# Nanobody mutants against a molybdenum-pterin-binding protein

The target is a molybdenum-pterin-binding protein from the Terrabacteria group.

Target sequence: MAISGRNKIYGVVTGIEFGDIVSKVVIAYADGEITAVITTDSVQELCLCPGDPVYALVKATDVMIVR

Starting nanobody, numbered sequentially along the chain: AVQLQASGGGFVQPGGSLRLSCAASGFTFSDYNMGWFRQAPGKEREFVSAIGRGGDSAYYADSVKGRFTISRDNSKNTVYLQMNSLRAEDTATYYCARLGGGKKMTLDKAEDYDVWGQGTQVTVSS

Here is the predicted structure of the unmutated complex.
Amino acid sequence: MAISGRNKIYGVVTGIEFGDIVSKVVIAYADGEITAVITTDSVQELCLCPGDPVYALVKATDVMIVR
Amino acid sequence: AVQLQASGGGFVQPGGSLRLSCAASGFTFSDYNMGWFRQAPGKEREFVSAIGRGGDSAYYADSVKGRFTISRDNSKNTVYLQMNSLRAEDTATYYCARLGGGKKMTLDKAEDYDVWGQGTQVTVSS
């Protein structure tokens, strides 16, 4: 599937916490981690499990910069 | 009964290598992520490594990256930990464990693992 997003962060799922409607997915990358909150249906449709390699996609407009 | 049996520990000089094995029985081994933890005397149990159900993905604590390799053989119901370039700080009892299937499934949190082996001692000393 081709996508136009410019910010792809390759990482590994290290944790999933399932909620009724939404789930928390923690992704480790390089020296950091990123947390995603996606629908529980999406976790199931993607068949996400701890240990899975994934990309986190971030819209450029959602990136914030701090010094 | 669900069981994990760790073996392969021993005494080794700094820079040496050991290979730990953990034999599983009483459950469908290929359905579960597996992990290794270690505990030195007077310290809390700490995460070492975890491996995905198919054996294609592995995750390591920063302190062991590049030196330890986790693997599994689902036909033998066994998970392995190859430990190279051992250091004195690697001295600990090493435990294999099975990641639980509950609402929280975190690779590096001991409380999310539901079956534990008895441990095997690794001592790195000159």

All structures and changes in binding described here are computed predictions, not measurements.

1. With T106N installed, the nanobody is predicted to be a better binder. T106, in CDR3, rests against target G15. Asparagine keeps that contact and adds a hydrogen bond to target E17, while binder N33 in CDR1 settles against target P50. The amide reaches farther than the threonine hydroxyl, which may account for the new bond and the gain. This mutant becomes the working design.

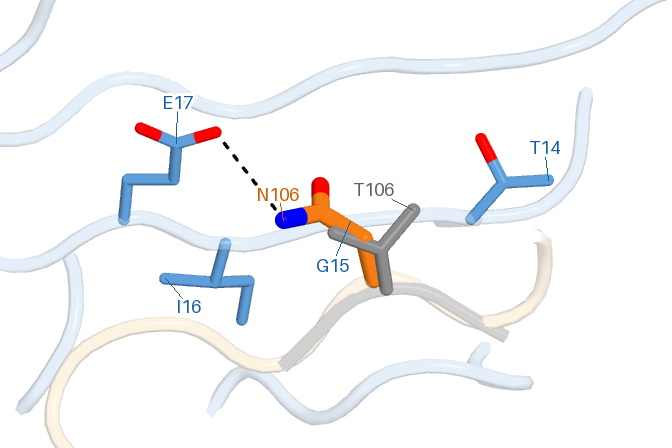
T106N beside target T14, G15, I16 and E17, with the old side chain in gray, the new one in orange and target residues in blue. Each close-up shows one of several predicted models, with close polar atoms joined by dashes; a bond that most other predictions lack is treated as absent in the text.

2. Following L107G, the complex shows severely impaired binding in the prediction. Binder L107 in CDR3 pairs its backbone with that of target T14 and lays its side chain against T14 and P50. The mutant cannot be placed reliably on the target. Glycine could still make the backbone bond, so the likely costs are lost nonpolar bulk and a floppier loop. L107 stays.

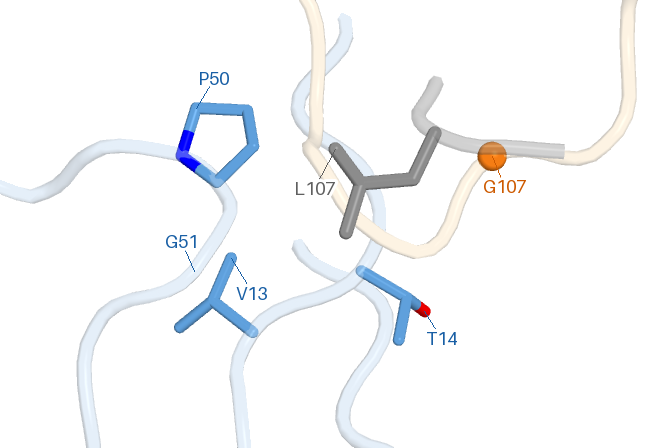
L107G, overlaid on the earlier design's pose, with target V13, T14, P50 and G51.

3. If the working design takes L99V, it is expected to bind far less strongly. L99 in CDR3 leans on target P50, whereas the shorter valine makes no lasting contact with the target. Binder N33 also stops packing against P50, and binder N106 loses its bond to target E17. Leucine's reach appears to help seat the surrounding loops, and it is kept.

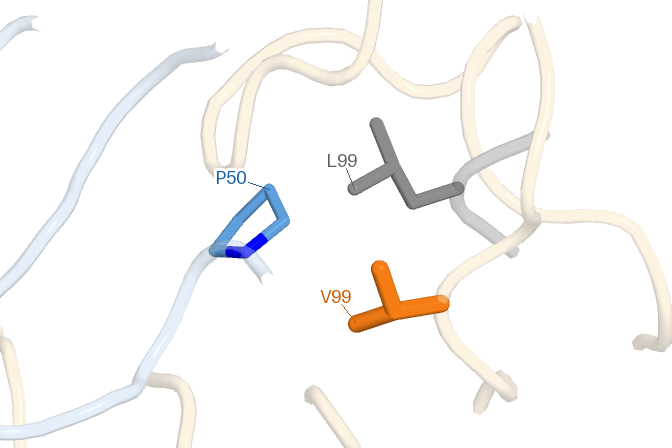
L99V next to target P50.

4. The prediction is that L99Y weakens binding. Tyrosine still reaches target P50, and binder L107 gains contact with target G51. However, binder N33 and R53 no longer pack against target P50 and C49, respectively, and the backbone bond between binder K103 and target F18 opens. The larger ring may fit only by displacing its neighbors. The working design retains leucine.

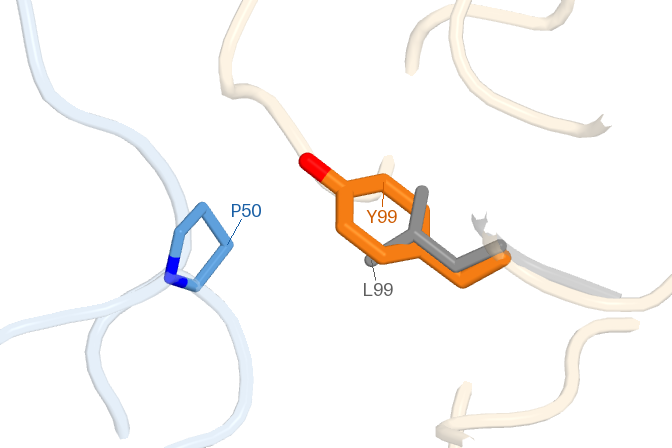
L99Y next to target P50, with the old binder overlaid on the new pose.

5. The M105G mutant is predicted to bind the target much worse. M105 in CDR3 forms a backbone hydrogen bond with target I16 while its side chain lies against target F18 and P50. With glycine, no dependable bound arrangement emerges. Methionine probably anchors the loop by filling the space between those nonpolar rings, so removing it would leave a gap. The mutation is dropped.

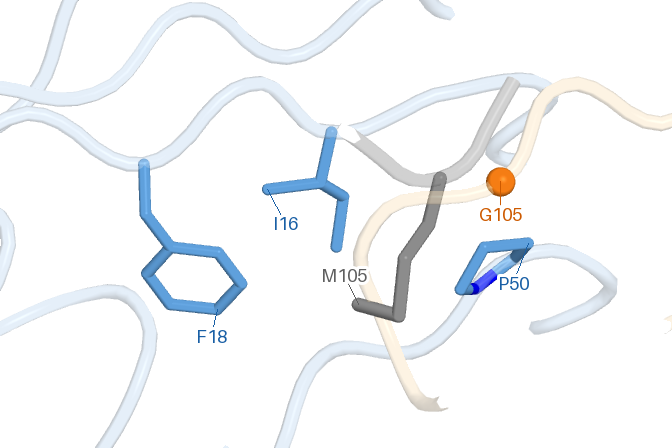
M105G among target I16, F18 and P50.

6. With N106V installed, the nanobody is modelled as an inferior binder. Asparagine contacts target G15 and hydrogen-bonds to E17, while valine only grazes target T14 and G15. Valine has no polar group to offer the glutamate, and it shares the short, β-branched shape of threonine, which also ranks below asparagine. That shape may reach this surface poorly. N106 stays.

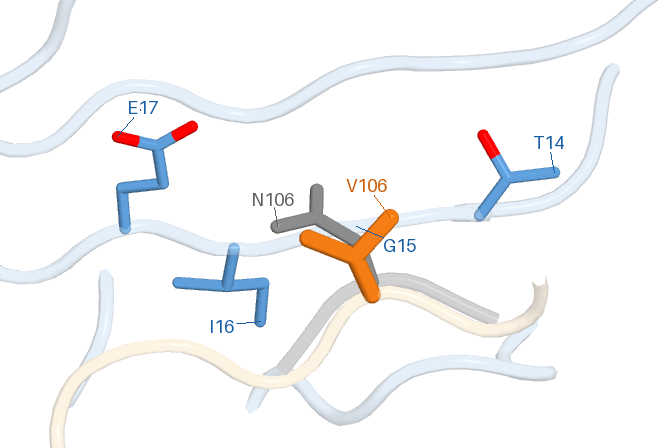
N106V alongside target T14, G15, I16 and E17.

7. Following M105V, computed binding is greatly impaired. The mutant has no trustworthy placement, so the fate of methionine's contacts with target I16, F18 and P50 cannot be read. Taken with M105G, this suggests that nonpolar character alone is insufficient and that the site needs a long, flexible side chain. M105 is retained.

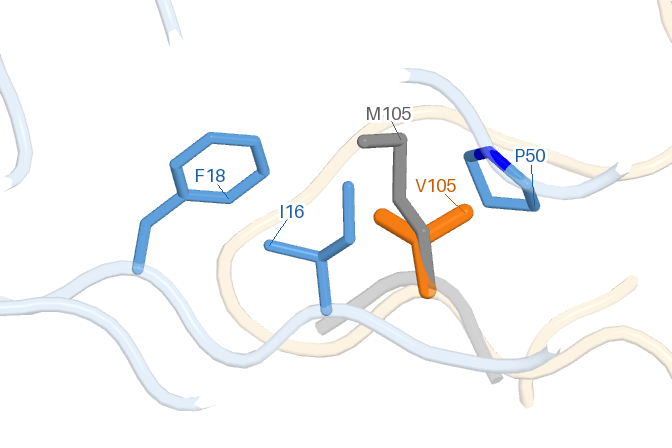
M105V among target I16, F18 and P50.

8. If G52Q/S57L is introduced, the nanobody is expected to bind less strongly. Both positions are in CDR2. Binder G52 hardly meets target G51, whereas glutamine packs there and hydrogen-bonds to target D52. Leucine at 57 trades serine's packing and backbone-directed hydrogen bond at target G51 for contact with P53. Binder N33 also loses its packing against target P50. The losses seem to outweigh the gains, though the pair does not isolate either mutation. Neither is kept.

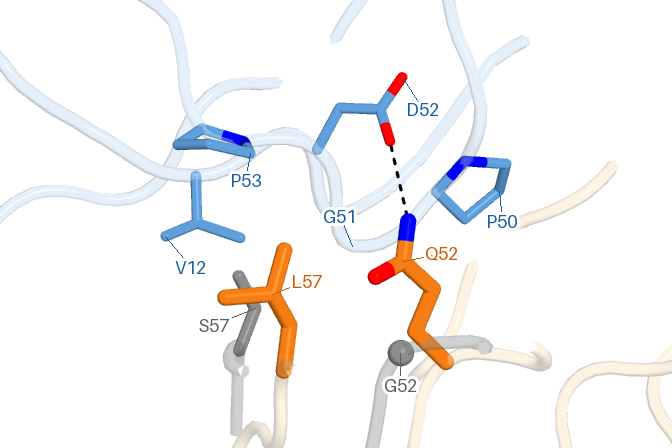
G52Q/S57L with target V12, P50, G51, D52 and P53.

9. The expectation is that S57D/L99R weakens binding drastically. In the working design, S57 bonds to the backbone of target G51 and L99 covers target P50. The mutant yields no reliable complex for comparison. Burying charges at these uncharged spots would plausibly be costly, but either mutation or both could be responsible. Both are set aside.

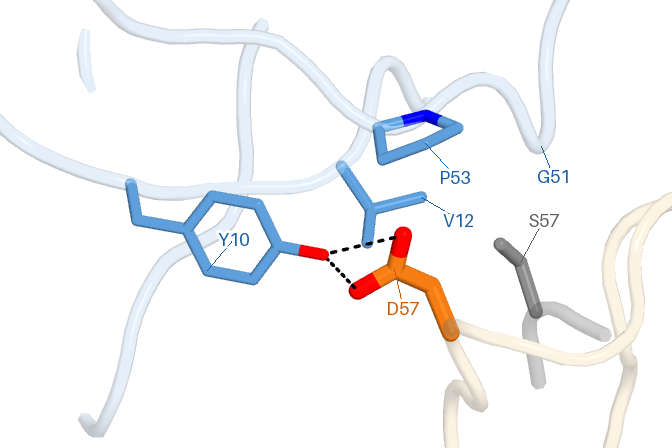
The S57D mutation with target Y10, V12, G51 and P53.

10. The N33V/G52N mutant is predicted to bind the target far better. Binder N33 packs against target P50 and bonds to its backbone, while valine merely brushes target C49 and P50. At binder position 52, asparagine turns glycine's faint touch on target G51 into packing and adds a hydrogen bond to target D52. Binder S57 gains contact with target P53, although binder N106 loses its hold on target G15 and E17. A better-seated CDR2 is a plausible cause, but the credit belongs to the pair. Both mutations join T106N in the working design.

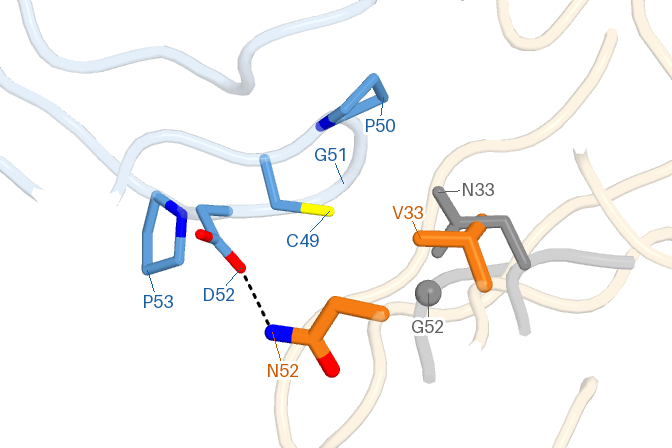
N33V/G52N with target C49, P50, G51, D52 and P53.

11. With S57L installed alone, the nanobody is predicted to be a much poorer binder. Leucine keeps serine's contact with target P53 and adds V12, but has no hydroxyl to bond with the target G51 backbone. Binder N52 switches its hydrogen bond from target D52 to that backbone, and binder R53 forms a salt bridge with D52. The new contacts apparently do not make up for the original polar arrangement. S57 stays.

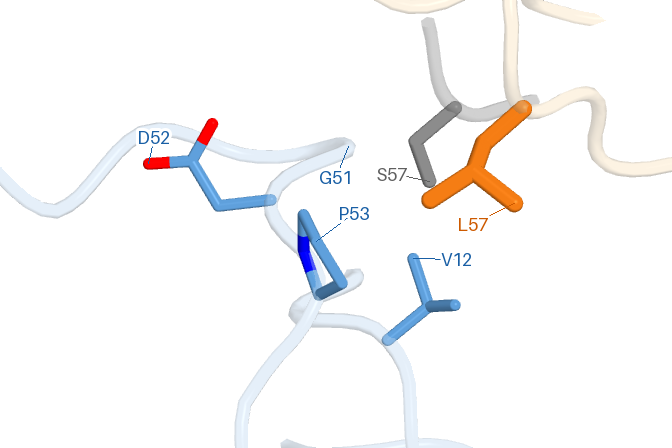
S57L near target V12, G51, D52 and P53.

12. Following Y59M/G102A, the modelled complex shows sharply impaired binding. Y59 in CDR2 lies against target T14 and A28, while methionine only skims target V12 and T14. Position 102 in CDR3 scarcely meets target F18 as either residue. Binder N52 loses its bond to target D52, and binder S57 leaves target P53. Binder R53 gains a salt bridge to D52 and a bond to the target C47 backbone. Losing the broad aromatic ring may matter, but the alanine could contribute too. Neither mutation is carried forward.

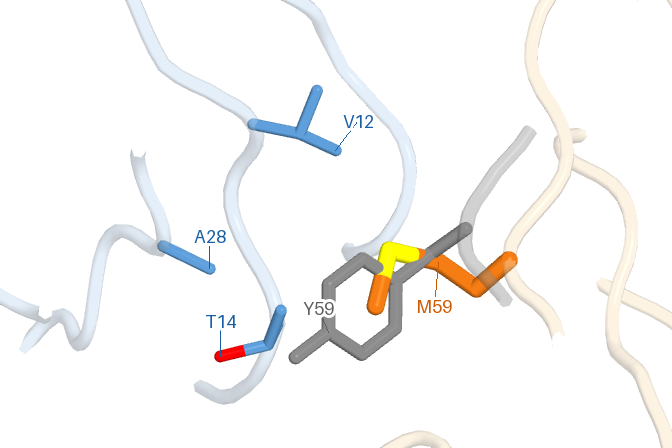
The Y59M mutation with target V12, T14 and A28.

13. If the working design takes S57H, it is expected to bind less strongly. Histidine still contacts target P53 but lacks serine's bond to the target G51 backbone. Target D52 again exchanges its hydrogen bond with binder N52 for a salt bridge with binder R53, and binder Y59 lifts off target A28. The ring is probably too large to put a polar atom where the hydroxyl sits. Serine is kept.

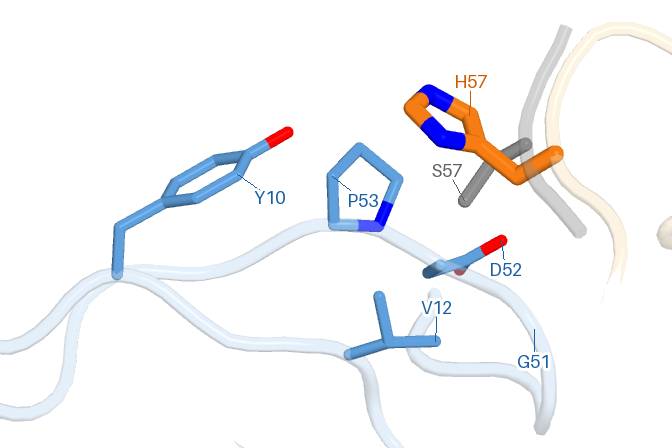
S57H near target Y10, V12, G51, D52 and P53.

14. The prediction is that V33S/R53L weakens binding. Serine replaces valine's light touch on target C49 and P50 with a hydrogen bond to the P50 backbone. Leucine at CDR2 position 53 rests on target C49, as arginine does. These contacts do not explain the decline, and the effects of the two mutations cannot be separated. The working design is unchanged.

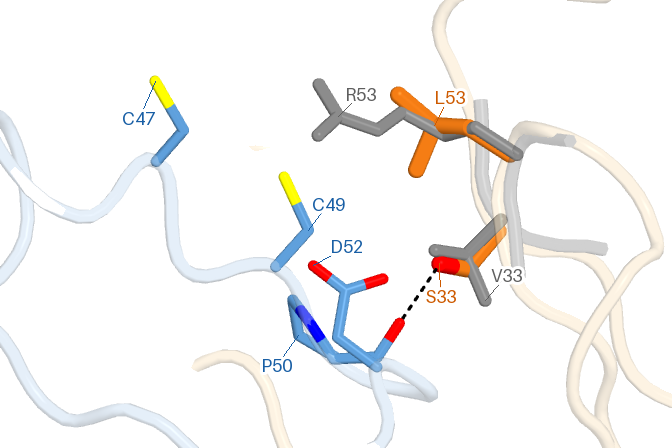
V33S/R53L with target C47, C49, P50 and D52.

15. The G102P mutant is computed to bind the target far worse. Glycine and proline both make only glancing contact with target F18, yet binder N52 loses its bond to target D52. Direct contacts say little about so large a drop. Proline restricts the backbone and may deny CDR3 a shape that glycine allows. G102 stays.

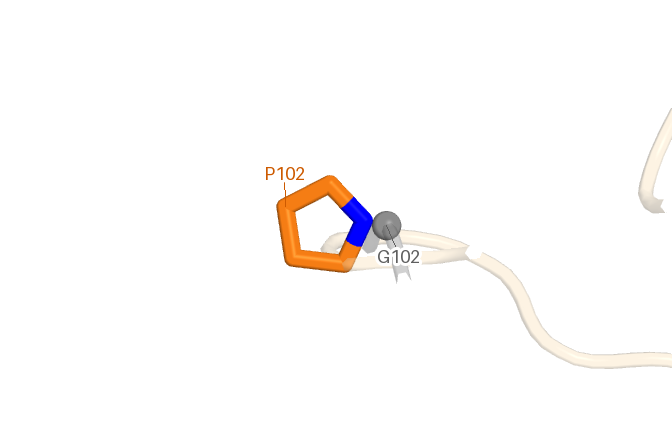
G102P, with no target residue near enough to be drawn.

16. With S57V installed, the nanobody is predicted to be an inferior binder. Valine contacts target V12, giving up serine's bond to the target G51 backbone and its packing against P53. Binder N52 turns from target D52 to the G51 backbone, as it does in mutant 11. Together with leucine and histidine, this points to a need for a small hydrogen-bonding side chain. The mutation is dropped.

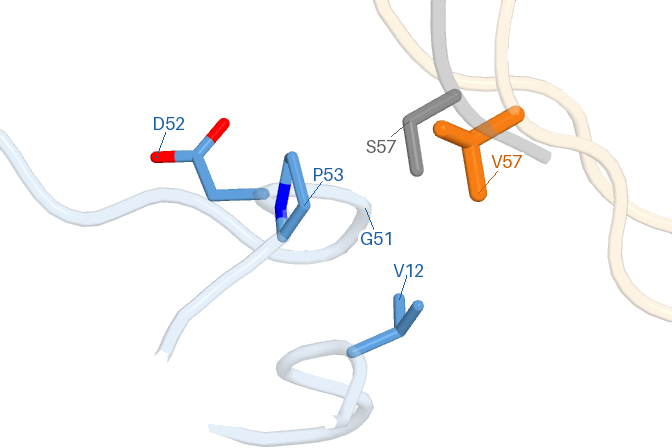
S57V near target V12, G51, D52 and P53.

17. Following N106F, the complex shows improved predicted binding. Since mutant 10, binder N106 has lacked its hydrogen bond and only skirts target T14, G15 and I16. Phenylalanine spreads across target G15, I16, E17 and V26. Because G15 has no side chain, it likely leaves a shallow opening on the strand that a flat ring can cover and a short valine cannot. F106 enters the working design.

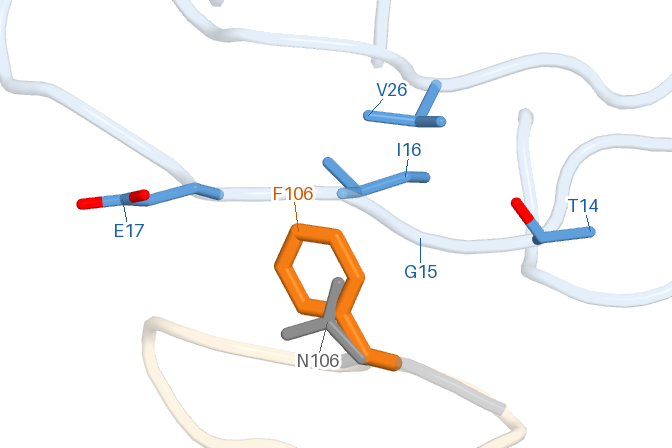
N106F alongside target T14, G15, I16, E17 and V26.

18. If V33L is introduced, the nanobody is expected to bind less strongly. Leucine presses against target P50, where valine makes only light contact with C49 and P50. In exchange, binder N52 loses its bond to target D52, and binder R53 and S57 come off target C49 and P53. The extra bulk in CDR1 may prop CDR2 away from the surface. V33 stays.

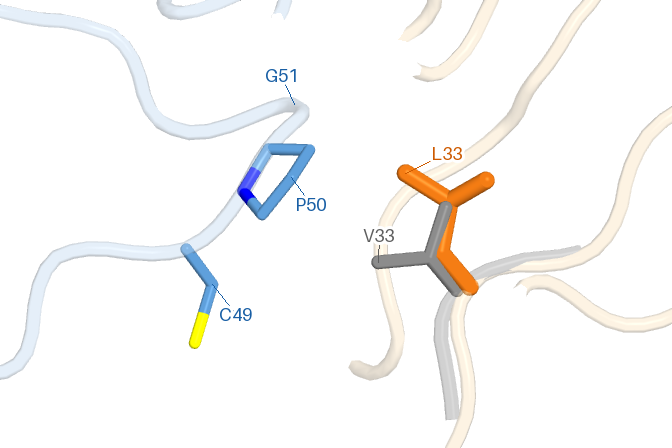
V33L with target C49, P50 and G51.

The best design of the series is mutant 17. It carries N33V/G52N/T106F relative to the start and is predicted to bind far better.

Final sequence: AVQLQASGGGFVQPGGSLRLSCAASGFTFSDYVMGWFRQAPGKEREFVSAINRGGDSAYYADSVKGRFTISRDNSKNTVYLQMNSLRAEDTATYYCARLGGGKKMFLDKAEDYDVWGQGTQVTVSS

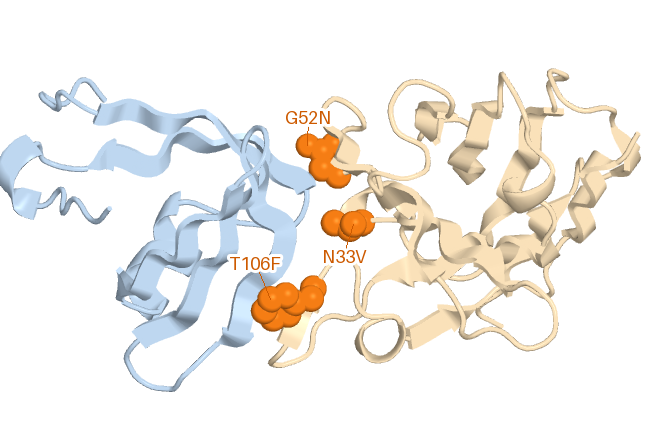
The whole final complex, with the target in pale blue, the binder in pale orange and the side chains that differ from the start as orange spheres.

The predictions favor a binder whose CDR3 runs along the target strand from T14 to F18, with the backbones of binder K103, M105 and L107 bonded to target F18, I16 and T14, and binder K104 resting on target E17. Around target P50, they favor nonpolar side chains of the right length: leucine at binder positions 99 and 107 and methionine at 105. At binder position 106, an aromatic ring over target G15 fares best among the residues tried.

In CDR2, the predictions favor compact polar residues, with binder N52 bonded to target D52 and binder S57 to the target G51 backbone, supported by binder R53 on target C49 and binder Y59 on target T14 and A28. The evidence for N52 comes paired with a modestly sized valine at binder position 33, and R53 and Y59 are tested only in double mutants.

The predictions disfavor shortening binder residues 99, 105 or 107, enlarging L99 or V33, replacing S57, and placing proline at 102. An added contact is not enough in itself, since extra packing or a salt bridge to target D52 repeatedly accompanies weaker predicted binding when the CDR2 hydrogen bonds are disturbed.